User: The target is a nuclear transport factor 2 family protein from Mucilaginibacter, and the binder is an antibody Fv. Where do they meet?

Target: MNSDYYQLVRDVNNAFETDDVDFLAAHVTDDVHWQVTGSEPINGKADFIKCCSDTPFKTESLKITVTNILVDGDKAAADGIIEAETLTGKAYRQSFCDIYQFENGMVRYLSTYLDTAYDHAMLGCSDTNETN

Starting Fv: VH: QVQLQQSGAELMKPGASVKISCKATGYSIQLHLMEWVKQRPGHGLEWIGEIFPLFMAIHYNEKFKGKATFTADKSSNTAYMQLSSLTSEDSAVYYCARLQSKKNPAFQYWGQGTSVTVSS VL: DIKMTQSPSSMYASLGERVTITCKASQDIGDYVNWFQQKPGKSPKTLIYRADKLLDGVPSRFSGSGSGQDYSLTISSLEYEDMGIYYCLQGDGTPPTFGSGTKLEIK

Backbone model:
Amino acid sequence: MNSDYYQLVRDVNNAFETDDVDFLAAHVTDDVHWQVTGSEPINGKADFIKCCSDTPFKTESLKITVTNILVDGDKAAADGIIEAETLTGKAYRQSFCDIYQFENGMVRYLSTYLDTAYDHAMLGCSDTNETN
Amino acid sequence: QVQLQQSGAELMKPGASVKISCKATGYSIQLHLMEWVKQRPGHGLEWIGEIFPLFMAIHYNEKFKGKATFTADKSSNTAYMQLSSLTSEDSAVYYCARLQSKKNPAFQYWGQGTSVTVSS
Amino acid sequence: DIKMTQSPSSMYASLGERVTITCKASQDIGDYVNWFQQKPGKSPKTLIYRADKLLDGVPSRFSGSGSGQDYSLTISSLEYEDMGIYYCLQGDGTPPTFGSGTKLEIK
Repeated sequence: MNSDYYQLVRDVNNAFETDDVDFLAAHVTDDVHWQVTGSEPINGKADFIKCCSDTPFKTESLKITVTNILVDGDKAAADGIIEAETLTGKAYRQSFCDIYQFENGMVRYLSTYLDTAYDHAMLGCSDTNETN
Repeated sequence: QVQLQQSGAELMKPGASVKISCKATGYSIQLHLMEWVKQRPGHGLEWIGEIFPLFMAIHYNEKFKGKATFTADKSSNTAYMQLSSLTSEDSAVYYCARLQSKKNPAFQYWGQGTSVTVSS
Repeated sequence: DIKMTQSPSSMYASLGERVTITCKASQDIGDYVNWFQQKPGKSPKTLIYRADKLLDGVPSRFSGSGSGQDYSLTISSLEYEDMGIYYCLQGDGTPPTFGSGTKLEIK
């Protein structure tokens, strides 16, 4: 059972990366709830699929590198890096952490935490270089 | 069905600030990039920058850093651009526009434009 | 910034004539090129995206072509409603940049 959800997390991230909407539609519940930090939740399969498919990235520029996957019962955590080129030509790179809750082999809840760029200045450190 | 409705024309004095609104209907503003474009007669079109509210991502053209400030209000589905320290060179028509998607990366939906006139 | 050199700046053409407008980019921009039409007092209207793809609802007489640094918009048979100003836009580099426009008038 844990190995099944481990693979499901990998497959879900691959489906995001490759815009495999049929896979996503088959592996999220009809009432899926997706919360991204700082944004209003996305409720329901139709809106979930639209958000995953209508990303602000150029075709074939999206790369998701999953670093860690931890599975405990019907929950999982995954972290990694999203890299892409935006539709206006800006390089985009962001660290993420996803918390999944599954029902019957499908994603019921997804909480996505994006890196908010906390650095040395936020922690009181003074030697942070200017970012490019 | 998708529609971008901008606020009305503004007559402004030098040194003032103005805030232009762009209200979206037919989609959620947090799911798409919103672009801002400046048009002056004889100077063509200039990209001011963009906001993607879902990821809190804002990018300005270097030319407009310090001039333009983007915000969004999710509850009213409205994007805003504030222009500060107005001069006559800021007199222009300003557009909001939505990028479509990665499969269709077009400025497909444009607001009707907001004319800003800064007195000399 | 990537410069989009658009030509001609203005032109006159007859009804039914084939019209071609060009943009040259200062570097390779792939297929991230849009073409817009703007009529007097109106907001821009997108015609072509990704260099050669026609937006839904745009007449089939419009077409785009090009790759690398050289791009063109073609109207196969000019109609009265096609008068206006045409712009190209590159979205490959930051900032996105527009061509200076081509004013199309019917003689």

Expert: The site includes hydrophobic strand residues W34, V36 and L114, nearby I42 and C51, and loops around P56 and T88. Target residues have no prefix, while H: and L: mark the binder's heavy and light chains, each numbered sequentially. All structures and binding effects here are computed rather than measured. Each mutant is compared with the parent, the best design so far.

User: Will H:L33->F/H:E35->H/L:D92->Y let the binder engage the target more strongly?

Expert: No, about as strongly in the prediction, so the parent stays. In CDR-H1, H:F33 keeps P56 and adds T86, while H:35 only grazes T88 either way. In CDR-L3, L:Y92 loses the salt bridge to K58 but keeps its backbone hydrogen bond. These effects may be small or may cancel.

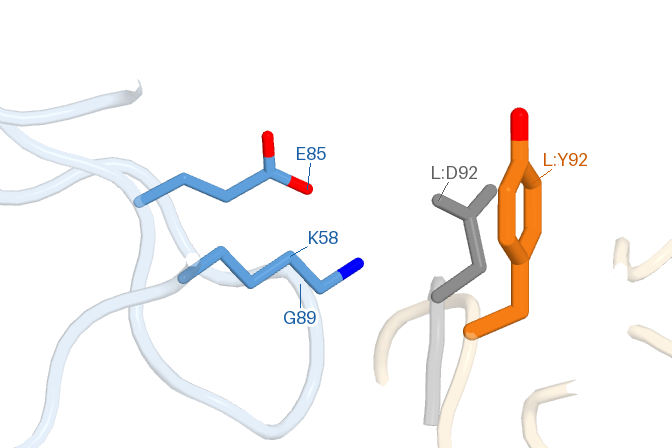
L:D92->Y near K58, E85 and G89, with the old side chain gray, the new one orange and target residues blue. Only one of the repeated predictions is pictured each time, with dashes for its possible hydrogen bonds; some don't hold up in repeat predictions, and the text doesn't count them.

User: Does H:L31->E/H:K102->P/L:Y32->H outperform the parent?

Expert: No, it is predicted to bind far worse. In the parent, H:L31 rests against C51, H:K102 against L87 and L:Y32 against K58. The mutant cannot be placed reliably, so its contacts are unknown and no single swap takes the blame.

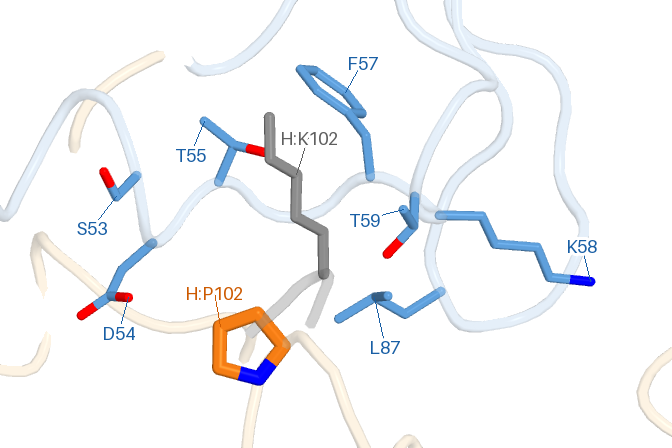
H:K102->P near D54, T55, T59 and L87.

User: Does L:G93->K leave the target bound more firmly?

Expert: Yes, far more firmly by prediction, and this becomes the parent. The CDR-L3 lysine only brushes T88, much as glycine does. Its neighbor L:T94 gains a backbone-to-backbone hydrogen bond with T88 and loses bonds to G89 and K90. Replacing flexible glycine may steady the loop, but the contacts do not explain so large a gain.

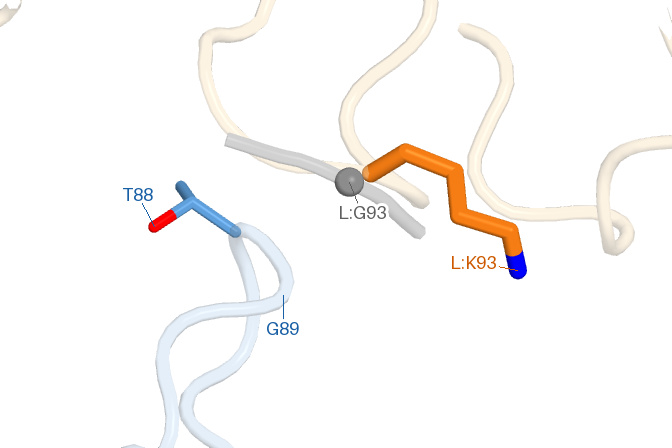
L:G93->K beside T88 and G89.

User: In what direction, if any, does H:Q30->N/H:L33->I move binding?

Expert: Downward, as modelled. H:Q30 hydrogen-bonds to the E40 backbone, whereas H:N30 just lies against S39, perhaps too short to reach. H:I33 keeps the P56 contact, but the backbone bond between L:T94 and T88 disappears. Either swap could be responsible.

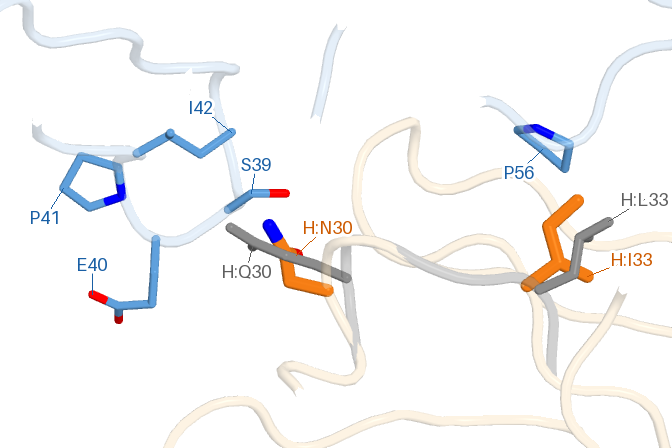
H:Q30->N/H:L33->I with S39, E40 and P56.

User: What does H:L31->I/H:L54->Y do to affinity?

Expert: It reduces predicted affinity. H:I31 still meets C51. In CDR-H2, H:Y54 keeps leucine's contacts with V36 and I42, adds W34, S39 and C51, and hydrogen-bonds to the W34 backbone. These richer contacts do not explain the loss. Burying a hydroxyl may be costly, or isoleucine may fit poorly at H:31.

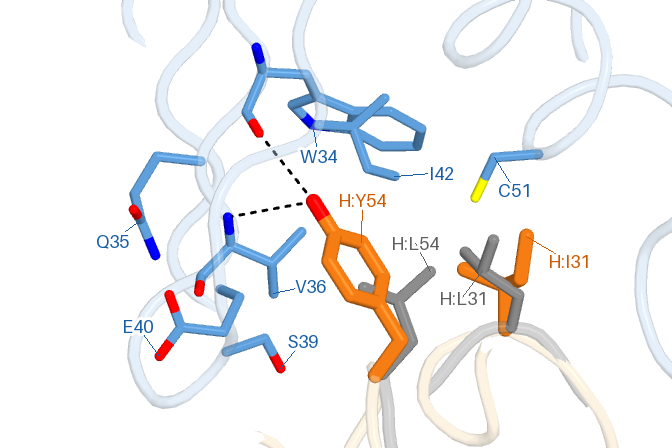
H:L31->I/H:L54->Y among W34, V36, I42 and C51.

User: After H:L33->W/H:K102->S, does binding go down?

Expert: No, predicted binding goes up, and both swaps carry forward. H:W33 keeps leucine's contact with P56, reaches T86 and hydrogen-bonds to the P56 backbone, which leucine's side chain cannot do. In CDR-H3, H:S102 trades lysine's D19 salt bridge and L87 contact for hydrogen bonds with T55 and T59. Either swap, or both, could supply the gain.

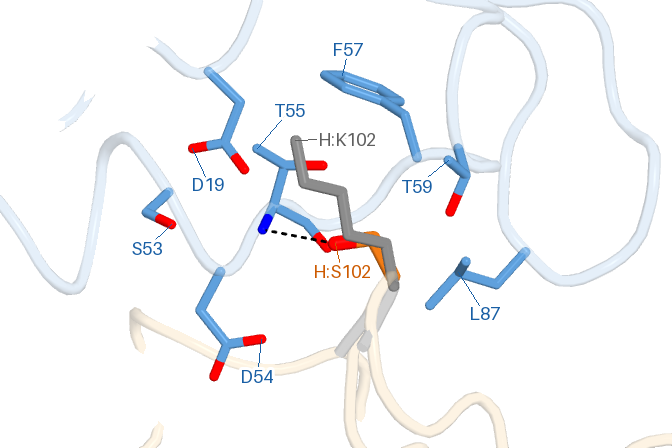
H:K102->S with D19, T55, T59 and L87.

User: Will H:F52->Y/H:L54->F/L:T94->S make the binder engage more strongly?

Expert: Yes, more strongly in the prediction, making this the parent. H:F54 extends from V36 to W34, I42 and C51, plausibly filling this hydrophobic patch without a hydroxyl to bury. Neighboring H:F55 gains W34 and V36 while leaving F57. H:Y52 stays on P56, and L:S94 keeps the T88 backbone bond but loses contact with G89. The gain belongs to the three swaps as a set.

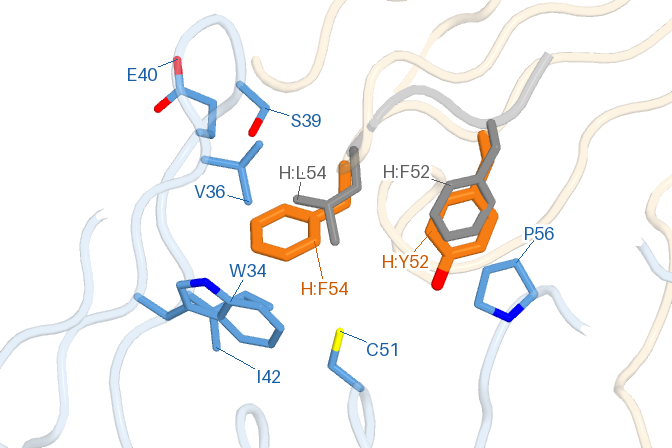
H:F52->Y/H:L54->F with W34, V36, I42, C51 and P56.

User: Is it correct that H:F55->M/H:A57->I/L:P96->A outperforms the parent?

Expert: No, computed binding is on par, so the parent stays. H:M55 gives up W34, V36 and L114 and lies against P56, F57 and Y92. H:I57 meets those same residues, where alanine only skims Y92. L:A96 loses proline's contact with T88. The new hydrophobic packing may offset what is lost.

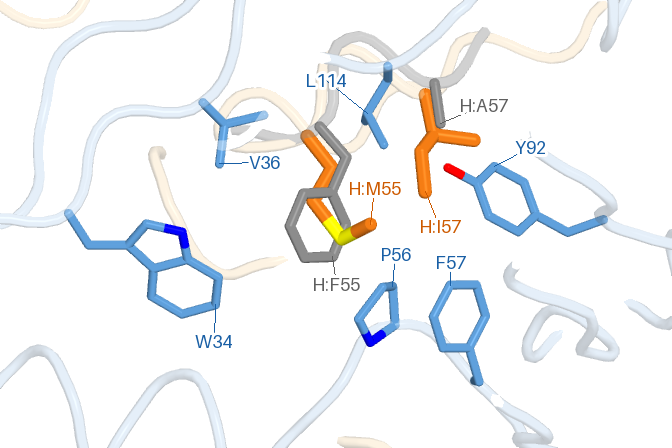
H:F55->M/H:A57->I with W34, V36, P56, F57, Y92 and L114.

User: Is the target held more firmly with H:P105->I?

Expert: No, less firmly, as modelled. This CDR-H3 proline has no stable target contact, and isoleucine hardly reaches L87. Elsewhere, framework residue H:K65 loses its salt bridge to D119. Proline restricts the backbone, so it may help by shaping the loop.

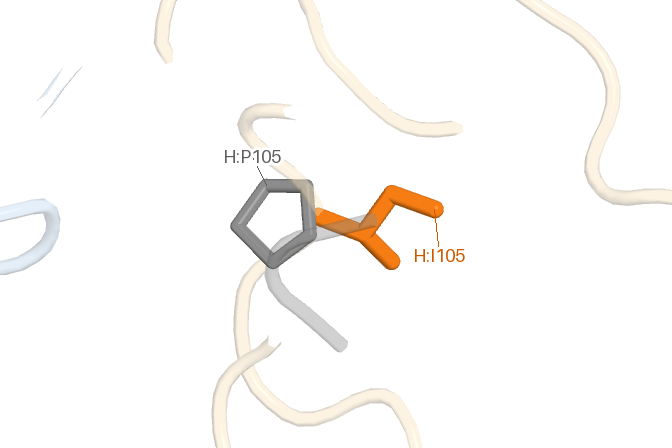
H:P105->I, with no target residue close enough to draw.

User: Which way, if any, does H:F55->S/H:S101->F move binding?

Expert: Downward, by prediction. H:S55 hydrogen-bonds to Y92 and Q94 but abandons the ring's contacts with W34, V36, P56 and L114. H:F101, like the serine it replaces, scarcely meets the target. The binder also shifts, and H:F54 loses I42. The polar bonds seem a poor substitute for hydrophobic packing, though H:F101 may contribute to the loss.

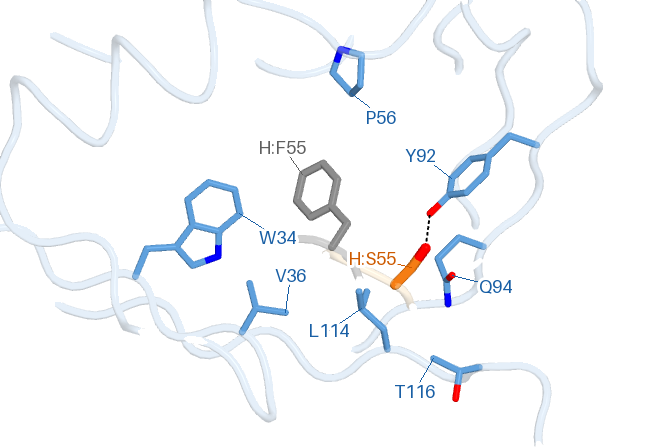
H:F55->S among W34, V36, P56, Y92, Q94 and L114.

User: How does H:F54->I affect affinity?

Expert: It lowers computed affinity. Isoleucine touches V36 and S39 but loses W34, I42, C51 and the backbone hydrogen bond to S39. This lone swap suggests that phenylalanine's broad ring spans the patch better than a short, branched side chain.

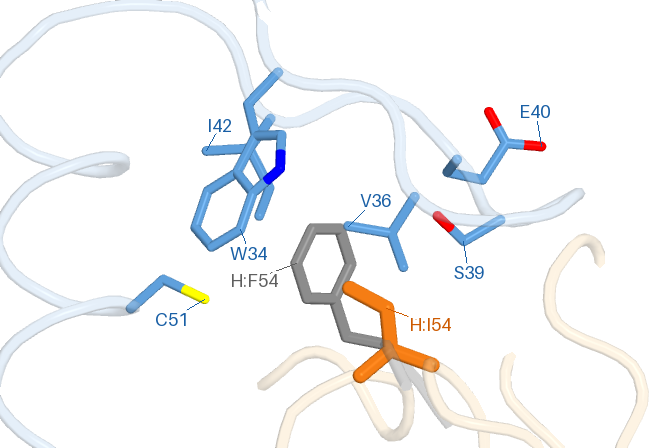
H:F54->I with W34, V36, S39, I42 and C51.

User: Does binding drop after L:D92->K?

Expert: No, it is predicted to stay level, and the swap is not kept. Reversing the charge removes both the K58 salt bridge and a likely repulsion from E85. The backbone bond to K58 survives, and neighboring residues gain backbone bonds. Together with the earlier tyrosine, this suggests the salt bridge is dispensable.

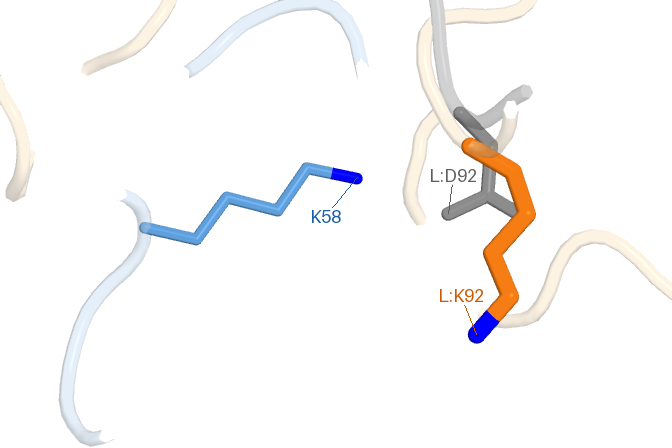
L:D92->K beside K58.

User: Will H:L99->K/L:Y32->L strengthen engagement?

Expert: No, predicted binding is far weaker, with no dependable placement of the binder. In the parent, H:L99 of CDR-H3 meets L87, and L:Y32 of CDR-L1 lies against K58. A charge beside hydrophobic L87 could be costly, as could losing the aromatic ring. Both mutants that replace L:Y32 fare very poorly, but neither isolates it.

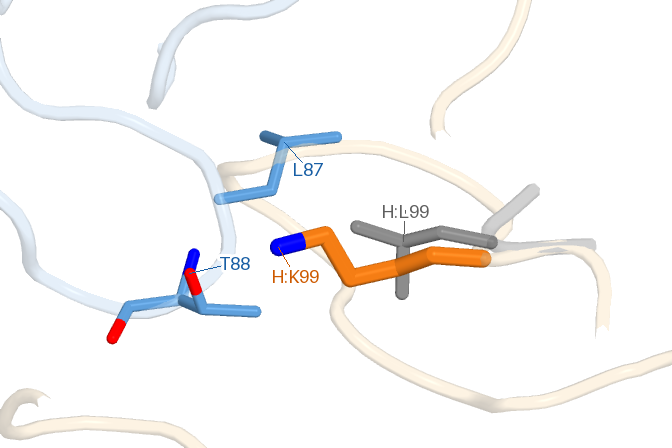
H:L99->K near L87 and T88, with the mutant laid onto the parent's pose.

User: Does H:W33->Y bind better than the parent?

Expert: No, it underperforms by a large margin in the prediction. Tyrosine keeps P56 and L87 but loses T86 and the hydrogen bond to the P56 backbone. The H:K65 salt bridge also goes. An aromatic ring alone seems insufficient: tryptophan probably supplies both the breadth and a well-placed NH donor.

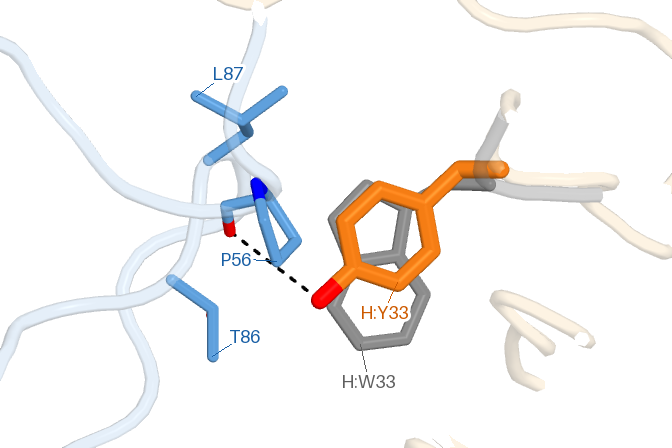
H:W33->Y with P56, T86 and L87.

User: Does H:Q100->V give a firmer hold?

Expert: No, the modelled hold is about as firm, so the parent stays. This CDR-H3 glutamine makes no lasting target contact, and valine only grazes D54, which fits a position at the edge of the interface.

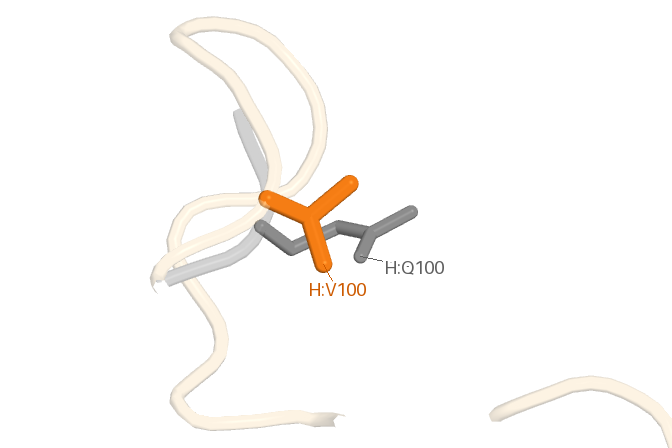
H:Q100->V, with no target residue near enough to show.

User: Which design is best overall?

Expert: The one carrying H:L33->W/H:F52->Y/H:L54->F/H:K102->S/L:G93->K/L:T94->S. It is predicted to bind far better than the starting Fv, with a confidently modelled interface.

Final Fv: VH: QVQLQQSGAELMKPGASVKISCKATGYSIQLHWMEWVKQRPGHGLEWIGEIYPFFMAIHYNEKFKGKATFTADKSSNTAYMQLSSLTSEDSAVYYCARLQSSKNPAFQYWGQGTSVTVSS VL: DIKMTQSPSSMYASLGERVTITCKASQDIGDYVNWFQQKPGKSPKTLIYRADKLLDGVPSRFSGSGSGQDYSLTISSLEYEDMGIYYCLQGDKSPPTFGSGTKLEIK

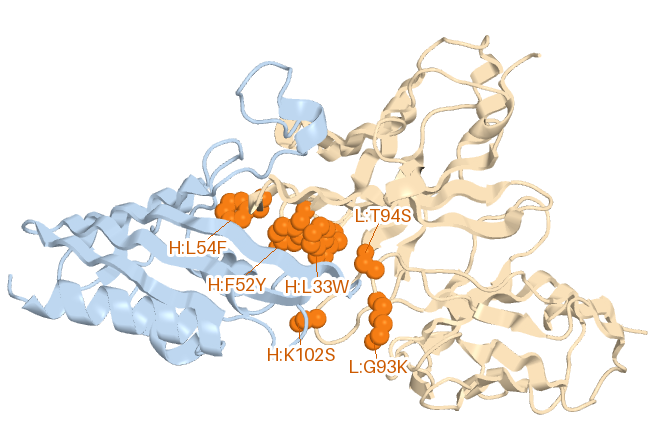
The whole final complex, with the target pale blue, the binder pale orange and side chains that differ from the start as orange spheres.

User: What does this target want from a binder?

Expert: The predictions favor an aromatic core in the heavy chain. Single swaps support tryptophan at H:33, which both covers and hydrogen-bonds to P56, and phenylalanine at H:54, which spans W34, V36, I42 and C51. They also favor lysine over glycine at L:93 and proline over isoleucine at H:105, possibly for loop shape, since neither makes much contact.

Evidence from combined swaps is less certain, but it favors a hydrophobic side chain at H:55, glutamine at H:30 reaching E40, leucines at H:31 and H:99 against C51 and L87, and tyrosine at L:32 against K58. Tyrosine at H:52 and serines at H:102 and L:94 accompany gains without being tested alone. L:92 and H:100 tolerate the swaps tried.

The predictions argue against smaller side chains at H:33 or H:54 and, more tentatively, against polar or charged groups on the hydrophobic patches, even when they add hydrogen bonds.